# Nanobody design against an Acuticoccus TfoX/Sxy family protein

The target was a TfoX/Sxy family protein from Acuticoccus, possibly a single domain of it.

Target sequence: MDEADLQDLFAPFGPVTVNRMFGGKGVWADGVMIALVAYGELYMKTDAANAPMFEGEAPFSFRRGEKTITTNLVKLPAACFDDADMLVRYAASSLEAARRSAAKKPPRRARRGVRKER

Starting nanobody, numbered sequentially along the chain: QVQLQESGGGLVQAGGSLRLSCAASGRTDSIINMGWFRQAPGTEREFVAAIRWSSGRTYYADSVKGRFTISIDKAKNTVYLQMNSLKPEDTAVYYCAALVVGEDGDVGIYWGQGTQVTVSS

Backbone model:
Amino acid sequence: MDEADLQDLFAPFGPVTVNRMFGGKGVWADGVMIALVAYGELYMKTDAANAPMFEGEAPFSFRRGEKTITTNLVKLPAACFDDADMLVRYAASSLEAARRSAAKKPPRRARRGVRKER
Amino acid sequence: QVQLQESGGGLVQAGGSLRLSCAASGRTDSIINMGWFRQAPGTEREFVAAIRWSSGRTYYADSVKGRFTISIDKAKNTVYLQMNSLKPEDTAVYYCAALVVGEDGDVGIYWGQGTQVTVSS
Repeated sequence: MDEADLQDLFAPFGPVTVNRMFGGKGVWADGVMIALVAYGELYMKTDAANAPMFEGEAPFSFRRGEKTITTNLVKLPAACFDDADMLVRYAASSLEAARRSAAKKPPRRARRGVRKER
Repeated sequence: QVQLQESGGGLVQAGGSLRLSCAASGRTDSIINMGWFRQAPGTEREFVAAIRWSSGRTYYADSVKGRFTISIDKAKNTVYLQMNSLKPEDTAVYYCAALVVGEDGDVGIYWGQGTQVTVSS
């Protein structure tokens, strides 16, 4: 999926920013990352609140040495590619999960210089 | 939590070289990838280079291929960007970034404060 494909997919939800990230693409809304494109798949941000919506979908996982690390990024259900209302519900749920994640992390002390991000 | 500290920026003449460093501290065992982004005044932040922590696989923006080399010292949790054949167009604030997975599987990006690179003609 290229940037144009992602912008078209998320258009019913609202404006997103797509950037190249670490061999993949990040999808951002309202200053938080809501999705990651890796290995040809689109993975959405989840947490305990929206995880039931993604039941049965594979999480993004990778190996680190002999360990497998499983993330809370979960494959977007295939139906969302053909159903704009469903896409909007899922993207909105991922935005809220990303906001909850950002809210529970303490403010970064490494940004204690003059830099402040909104 | 991951903290990133950049160093090595400065002023250099076109054709010259600089080496940027980014030291990671905190929960560094949770880093998936590290890399460099840059932002010139009046532009969007753009990807420069990245390295996958586990495999050492590297990724480069087309504008820097053949001139920049990213590398990693896992023992020091440090990533390096060797910048050769510098051009005035490379002038920007360079940001270190890390893609990190937390204890709950939460994926996020951590940013350094940035280091200025200025390439004079």

All structures and binding outcomes described here were computed, and none was measured.

## Round 1: V101G + D104Y

V101G + D104Y ranked worse than the starting design. In the binder's CDR3, Val101 had rested against target Phe62, Ile69 and Thr71, and Asp104 had formed a salt bridge with target Lys104. The variant could not be placed reliably on the target. Losing either the hydrophobic contact or the charge pair could have been responsible.

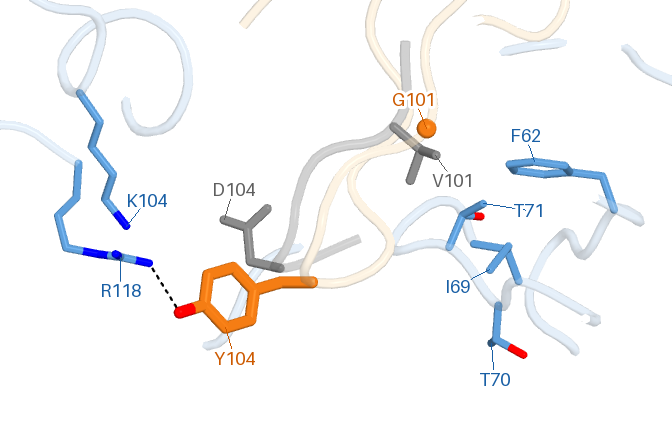
V101G + D104Y near target Phe62, Ile69, Thr71 and Lys104, with old side chains gray, new ones orange and target residues blue. The close-ups each come from a single predicted structure, whose polar contacts are dashed; the discussion ignores those that don't recur across predictions.

## Round 2: D106N

Predicted affinity fell with D106N. Binder Asp106, in CDR3, had made salt bridges to target Lys45 and Lys105 and hydrogen bonds to target Asn72 and Ser101, but the variant gave no dependable binding geometry. Asparagine is similar in size and can still hydrogen-bond, so the negative charge probably mattered.

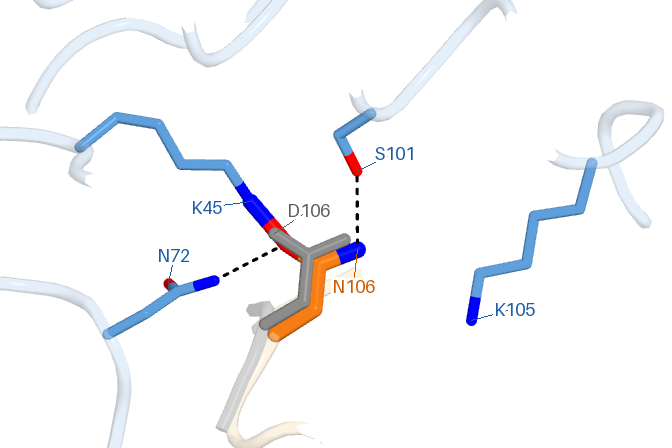
D106N with target Lys45, Asn72, Ser101 and Lys105.

## Round 3: D106G

D106G ranked worse, and its placement on the target was uncertain. Glycine removed the side chain that had engaged the target's lysines, again suggesting a need for a carboxylate here.

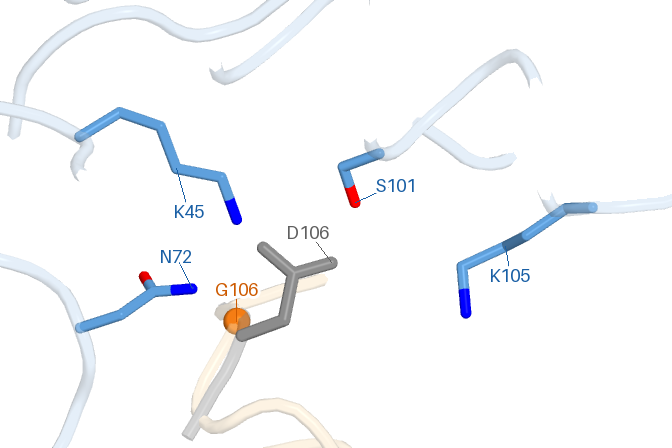
D106G beside target Lys45, Asn72, Ser101 and Lys105.

## Round 4: I31Y + Y110D

I31Y + Y110D left the ranking about the same, and the starting design remained the running best. In CDR1, binder Ile31 had only grazed target Arg64, whereas Tyr31 hydrogen-bonded to it through the backbone. In CDR3, binder Tyr110 had no consistent contact, and Asp110 just reached target Lys105. Both positions appeared peripheral.

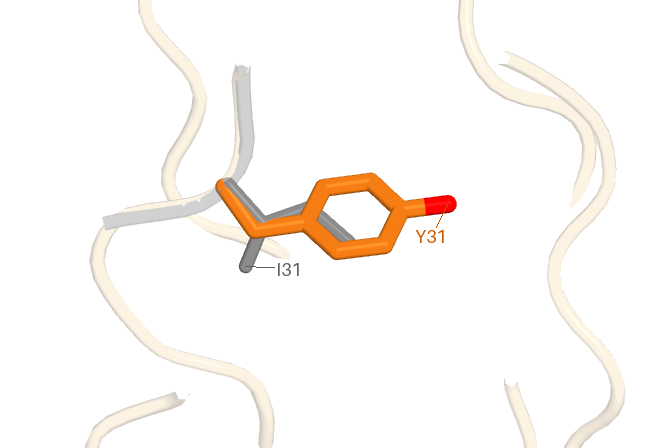
I31Y, with no target residue near enough to be drawn.

## Round 5: I31D

With I31D, predicted affinity was essentially unchanged. The binder settled differently, and Asp31 lay against target Phe62 in place of the faint contact with Arg64. Meanwhile binder Ile32 lost target Phe62, and binder Phe37 and Ala97 lost target Phe22. The gain and losses may have offset each other.

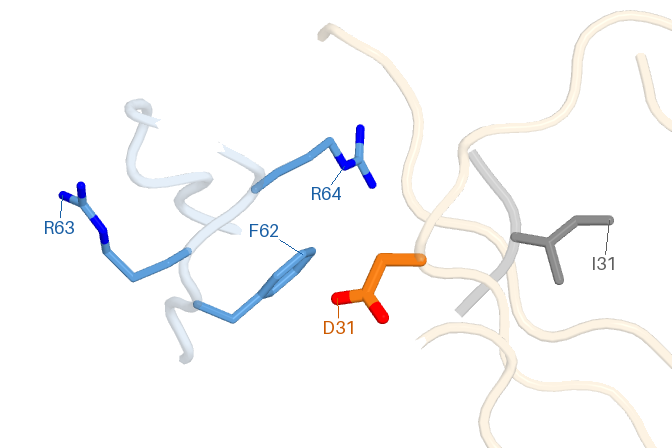
I31D near target Phe62, Arg63 and Arg64, with the old binder overlaid on the new pose.

## Round 6: N33L + D106A

N33L + D106A ranked worse and yielded no trustworthy model of the complex. Binder Asn33, in CDR1, had contacted target Phe22 and hydrogen-bonded to its backbone, a bond that a leucine side chain cannot make. Alanine removed the charge at binder position 106. The earlier rounds made that loss a plausible cause, although this pair did not isolate it.

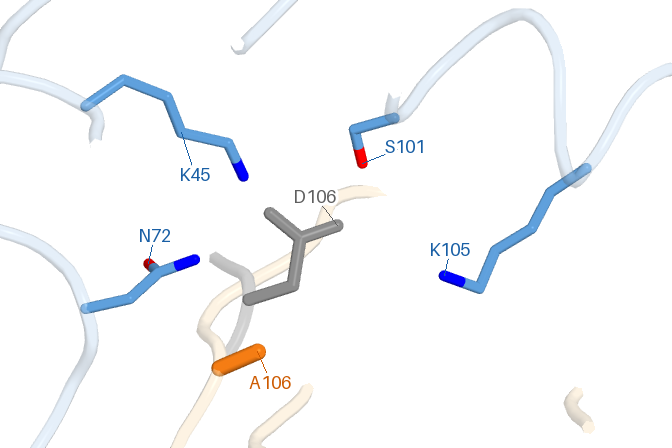
D106A with target Lys45, Asn72, Ser101 and Lys105.

## Round 7: L99M

L99M raised predicted affinity sharply and became the running best. This CDR3 position lay against target Phe22 both before and after, while the binder's overall placement moved. Methionine is longer, unbranched and more flexible than leucine, which may have allowed a better fit around the ring. The contacts alone did not explain so large a gain.

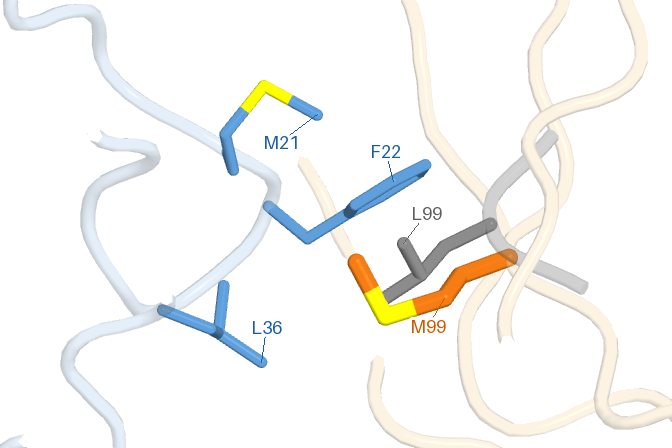
L99M near target Met21, Phe22 and Leu36.

## Round 8: N33L

On its own, N33L ranked level with the running best and was not kept. Binder Asn33 now touched target Phe22 without its earlier hydrogen bond. Leu33 retained that contact and added target Phe62 as the binder repositioned. In this background, the site apparently accepted either a polar or a hydrophobic side chain.

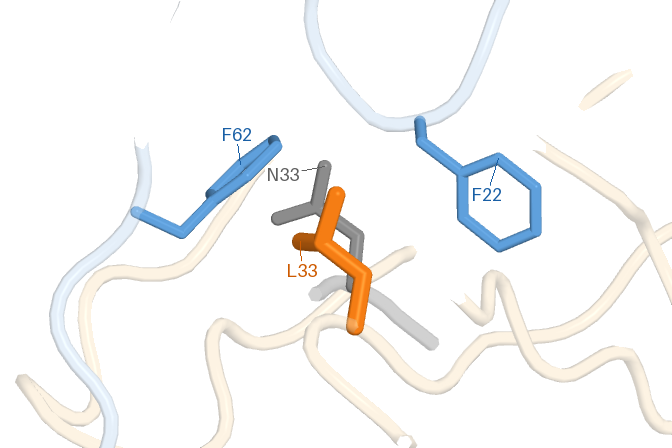
N33L with target Phe22 and Phe62.

## Round 9: D106G

Tried again alongside Met99, D106G lowered predicted affinity. Binder Asp106 had held a salt bridge to target Lys45 and hydrogen bonds to target Asn72 and Ser101. Gly106 merely brushed Lys45 and Asn72, so even the improved binder seemed to depend on the acidic side chain.

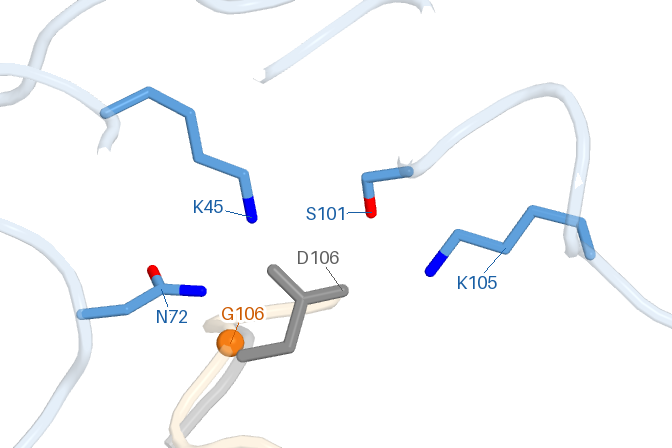
D106G in the Met99 binder, near target Lys45, Asn72, Ser101 and Lys105.

## Round 10: S54G

S54G made no appreciable difference to the ranking and was set aside. Binder Ser54, in CDR2, had only skimmed target Arg63, and glycine made no lasting contact. The serine probably contributed little.

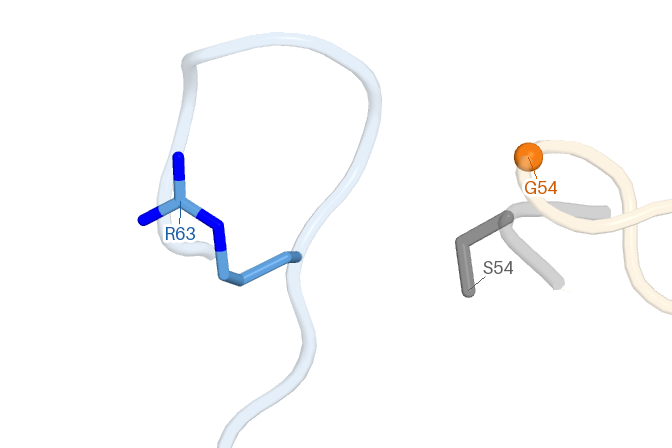
S54G near target Arg63.

## Round 11: A50E

A50E ranked worse than the running best. Binder Ala50, in CDR2, had sat against target Phe22. Glutamate kept that contact and added hydrogen bonds to the backbone of target Phe22 and Gly23. However, the binder moved, and its Thr28, Phe47 and Arg52 lost contacts with target Arg64, Phe22 and Tyr39, respectively. A larger, charged side chain probably fitted poorly in the hydrophobic surroundings of Phe22.

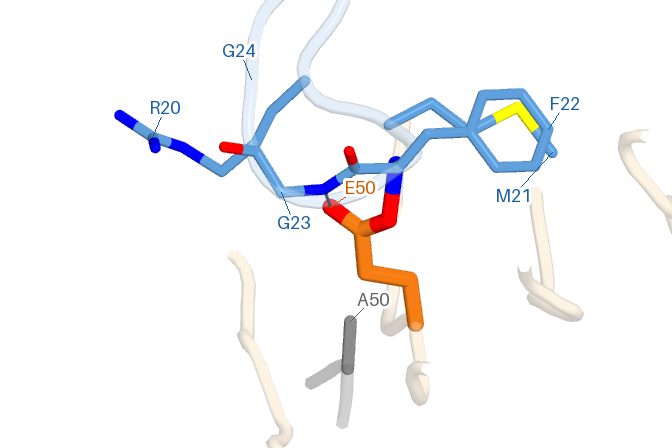
A50E beside the target segment from Arg20 to Gly24, including Phe22 and Gly23.

## Round 12: G102L + G108Q

G102L + G108Q ranked far better, and both CDR3 changes were carried forward. Neither glycine had made a persistent target contact, nor did Leu102. Binder Gln108, however, hydrogen-bonded to the side chain and backbone of target Ser101 and lay along Lys105, bringing a polar group to a polar helix end.

Elsewhere, binder Phe37 reached target Met21, Asp106 paired with target Lys104, and Val107 gained a backbone hydrogen bond with target Lys45. Binder Thr28 lost target Arg64, and Ile109 lost target Phe22. Although the new direct contacts came from Gln108, replacing either glycine could have stiffened the loop, so the gain could not be assigned to one change.

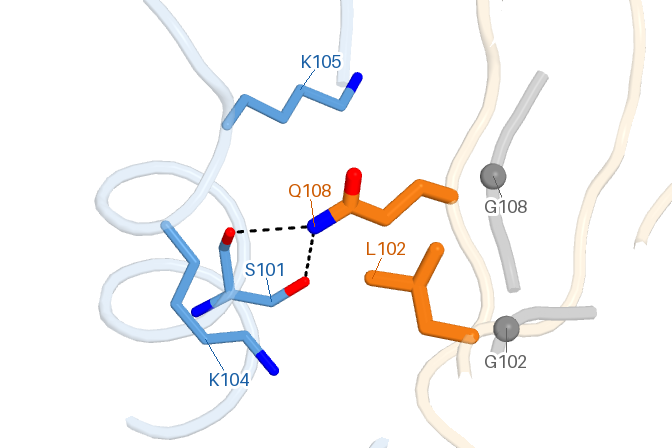
G102L + G108Q with target Ser101, Lys104 and Lys105.

## Round 13: D29Q

Predicted affinity held steady with D29Q, which was not retained. This CDR1 residue hydrogen-bonded to target Arg64 through the backbone in both versions, which probably explains why its charge mattered little.

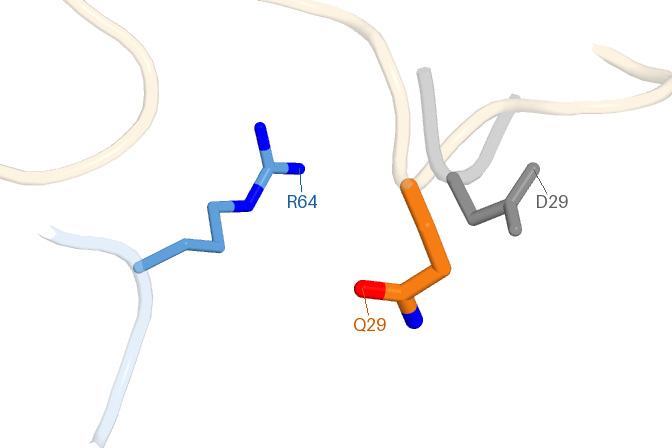
D29Q near target Arg64.

## Round 14: V107I

V107I ranked about the same, leaving the running best in place. The slightly larger CDR3 side chain still met target Thr71 and Leu73, but the backbone hydrogen bond with target Lys45 disappeared. Binder Thr28 and Ser54 gained hydrogen bonds with target Arg64 and Gly65, and binder Arg52 traded packing against target Tyr39 for Phe62. Binder Phe37 and Met99 lost target Met21 and Leu36, respectively. These exchanges appeared to balance.

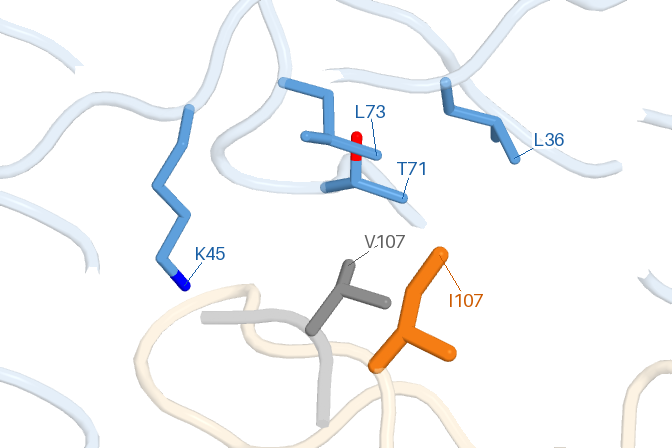
V107I among target Leu36, Lys45, Thr71 and Leu73.

## Round 15: I32V

Predicted affinity dropped with I32V. The shorter CDR1 side chain still touched target Phe62, but binder Arg52 no longer lay against target Tyr39, and binder Met99 lost target Leu36. Those losses had also occurred with V107I at no net cost, so reduced hydrophobic bulk against Phe62 may have contributed.

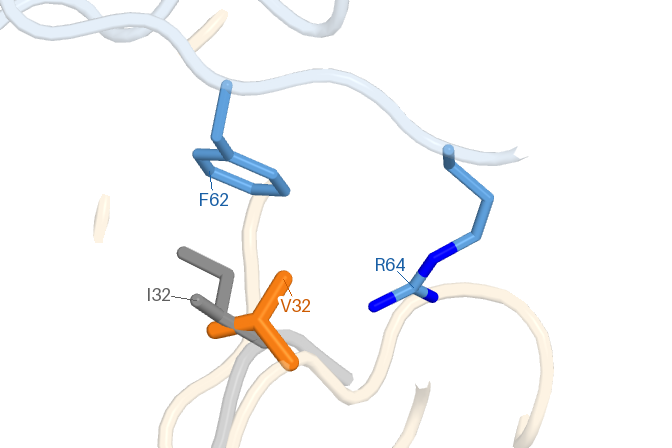
I32V with target Phe62 and Arg64.

## Round 16: Y59D

Y59D ranked far worse. Binder Tyr59, in CDR2, had lain against target Gly23, whereas Asp59 formed a salt bridge with target Arg20 in an altered binding position. Binder Tyr60 and Val107 gained backbone hydrogen bonds with target Arg20 and Asn72, but binder Lys65 came close to the like-charged Arg20. Binder Phe47 lost target Phe22, and Met99 lost target Leu36. The new charge pair apparently could not replace a flat ring covering the target's glycine.

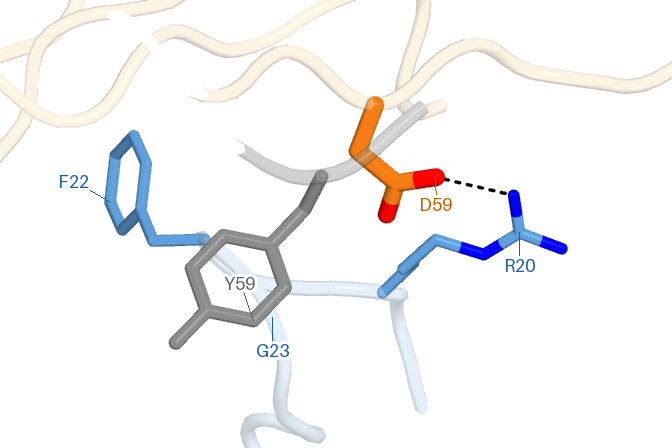
Y59D near target Arg20, Phe22 and Gly23.

## Round 17: M34I

M34I ranked better and became the running best. Methionine and isoleucine at this CDR1 position both made only marginal contact with target Phe22, so the contacts did not explain the gain. An effect on the binder's own packing was possible.

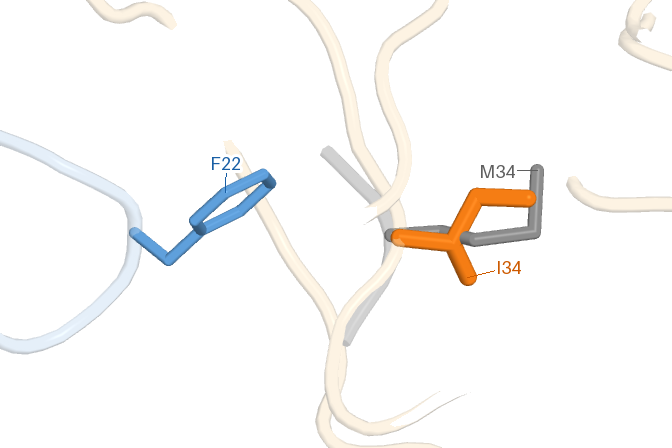
M34I near target Phe22.

## Final design

The best design overall carried M34I + L99M + G102L + G108Q. It ranked far better than the start, and its interface was predicted with confidence.

Final sequence: QVQLQESGGGLVQAGGSLRLSCAASGRTDSIINIGWFRQAPGTEREFVAAIRWSSGRTYYADSVKGRFTISIDKAKNTVYLQMNSLKPEDTAVYYCAAMVVLEDGDVQIYWGQGTQVTVSS

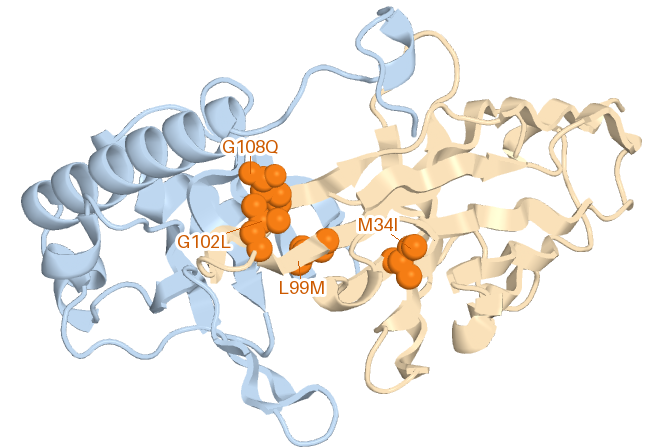
The final complex, with the target pale blue, the binder pale orange and side chains that differ from the start shown as orange spheres.

## What the predictions favored

The predictions favored a mostly hydrophobic enclosure for target Phe22, built from binder Asn33, Phe37, Phe47, Ala50, Tyr59, Ala97 and Met99. They preferred methionine over leucine at 99, a small residue at 50, an aromatic ring at 59 and isoleucine just outside the contact at 34. Near target Phe62, they favored isoleucine over valine at binder position 32. Binder Val101 also covered that patch, though it was never changed alone.

The target's lysine-rich surface called for acidic and polar partners. Binder Asp106 paired with target Lys45 and Lys104, and every variant lacking it ranked worse. Binder Asp104 also met target Lys104, while Gln108, favored together with Leu102, engaged target Ser101 and Lys105. Either valine or isoleucine at binder position 107 suited target Thr71 and Leu73.

Binder positions 29, 31 and 54 tolerated the changes tried, as did 33 once Met99 was present. The predictions argued against neutralizing binder Asp106, shortening Ile32, or placing acidic residues at 50 or 59 beside target Phe22 and Gly23, even when these made new hydrogen bonds or a salt bridge.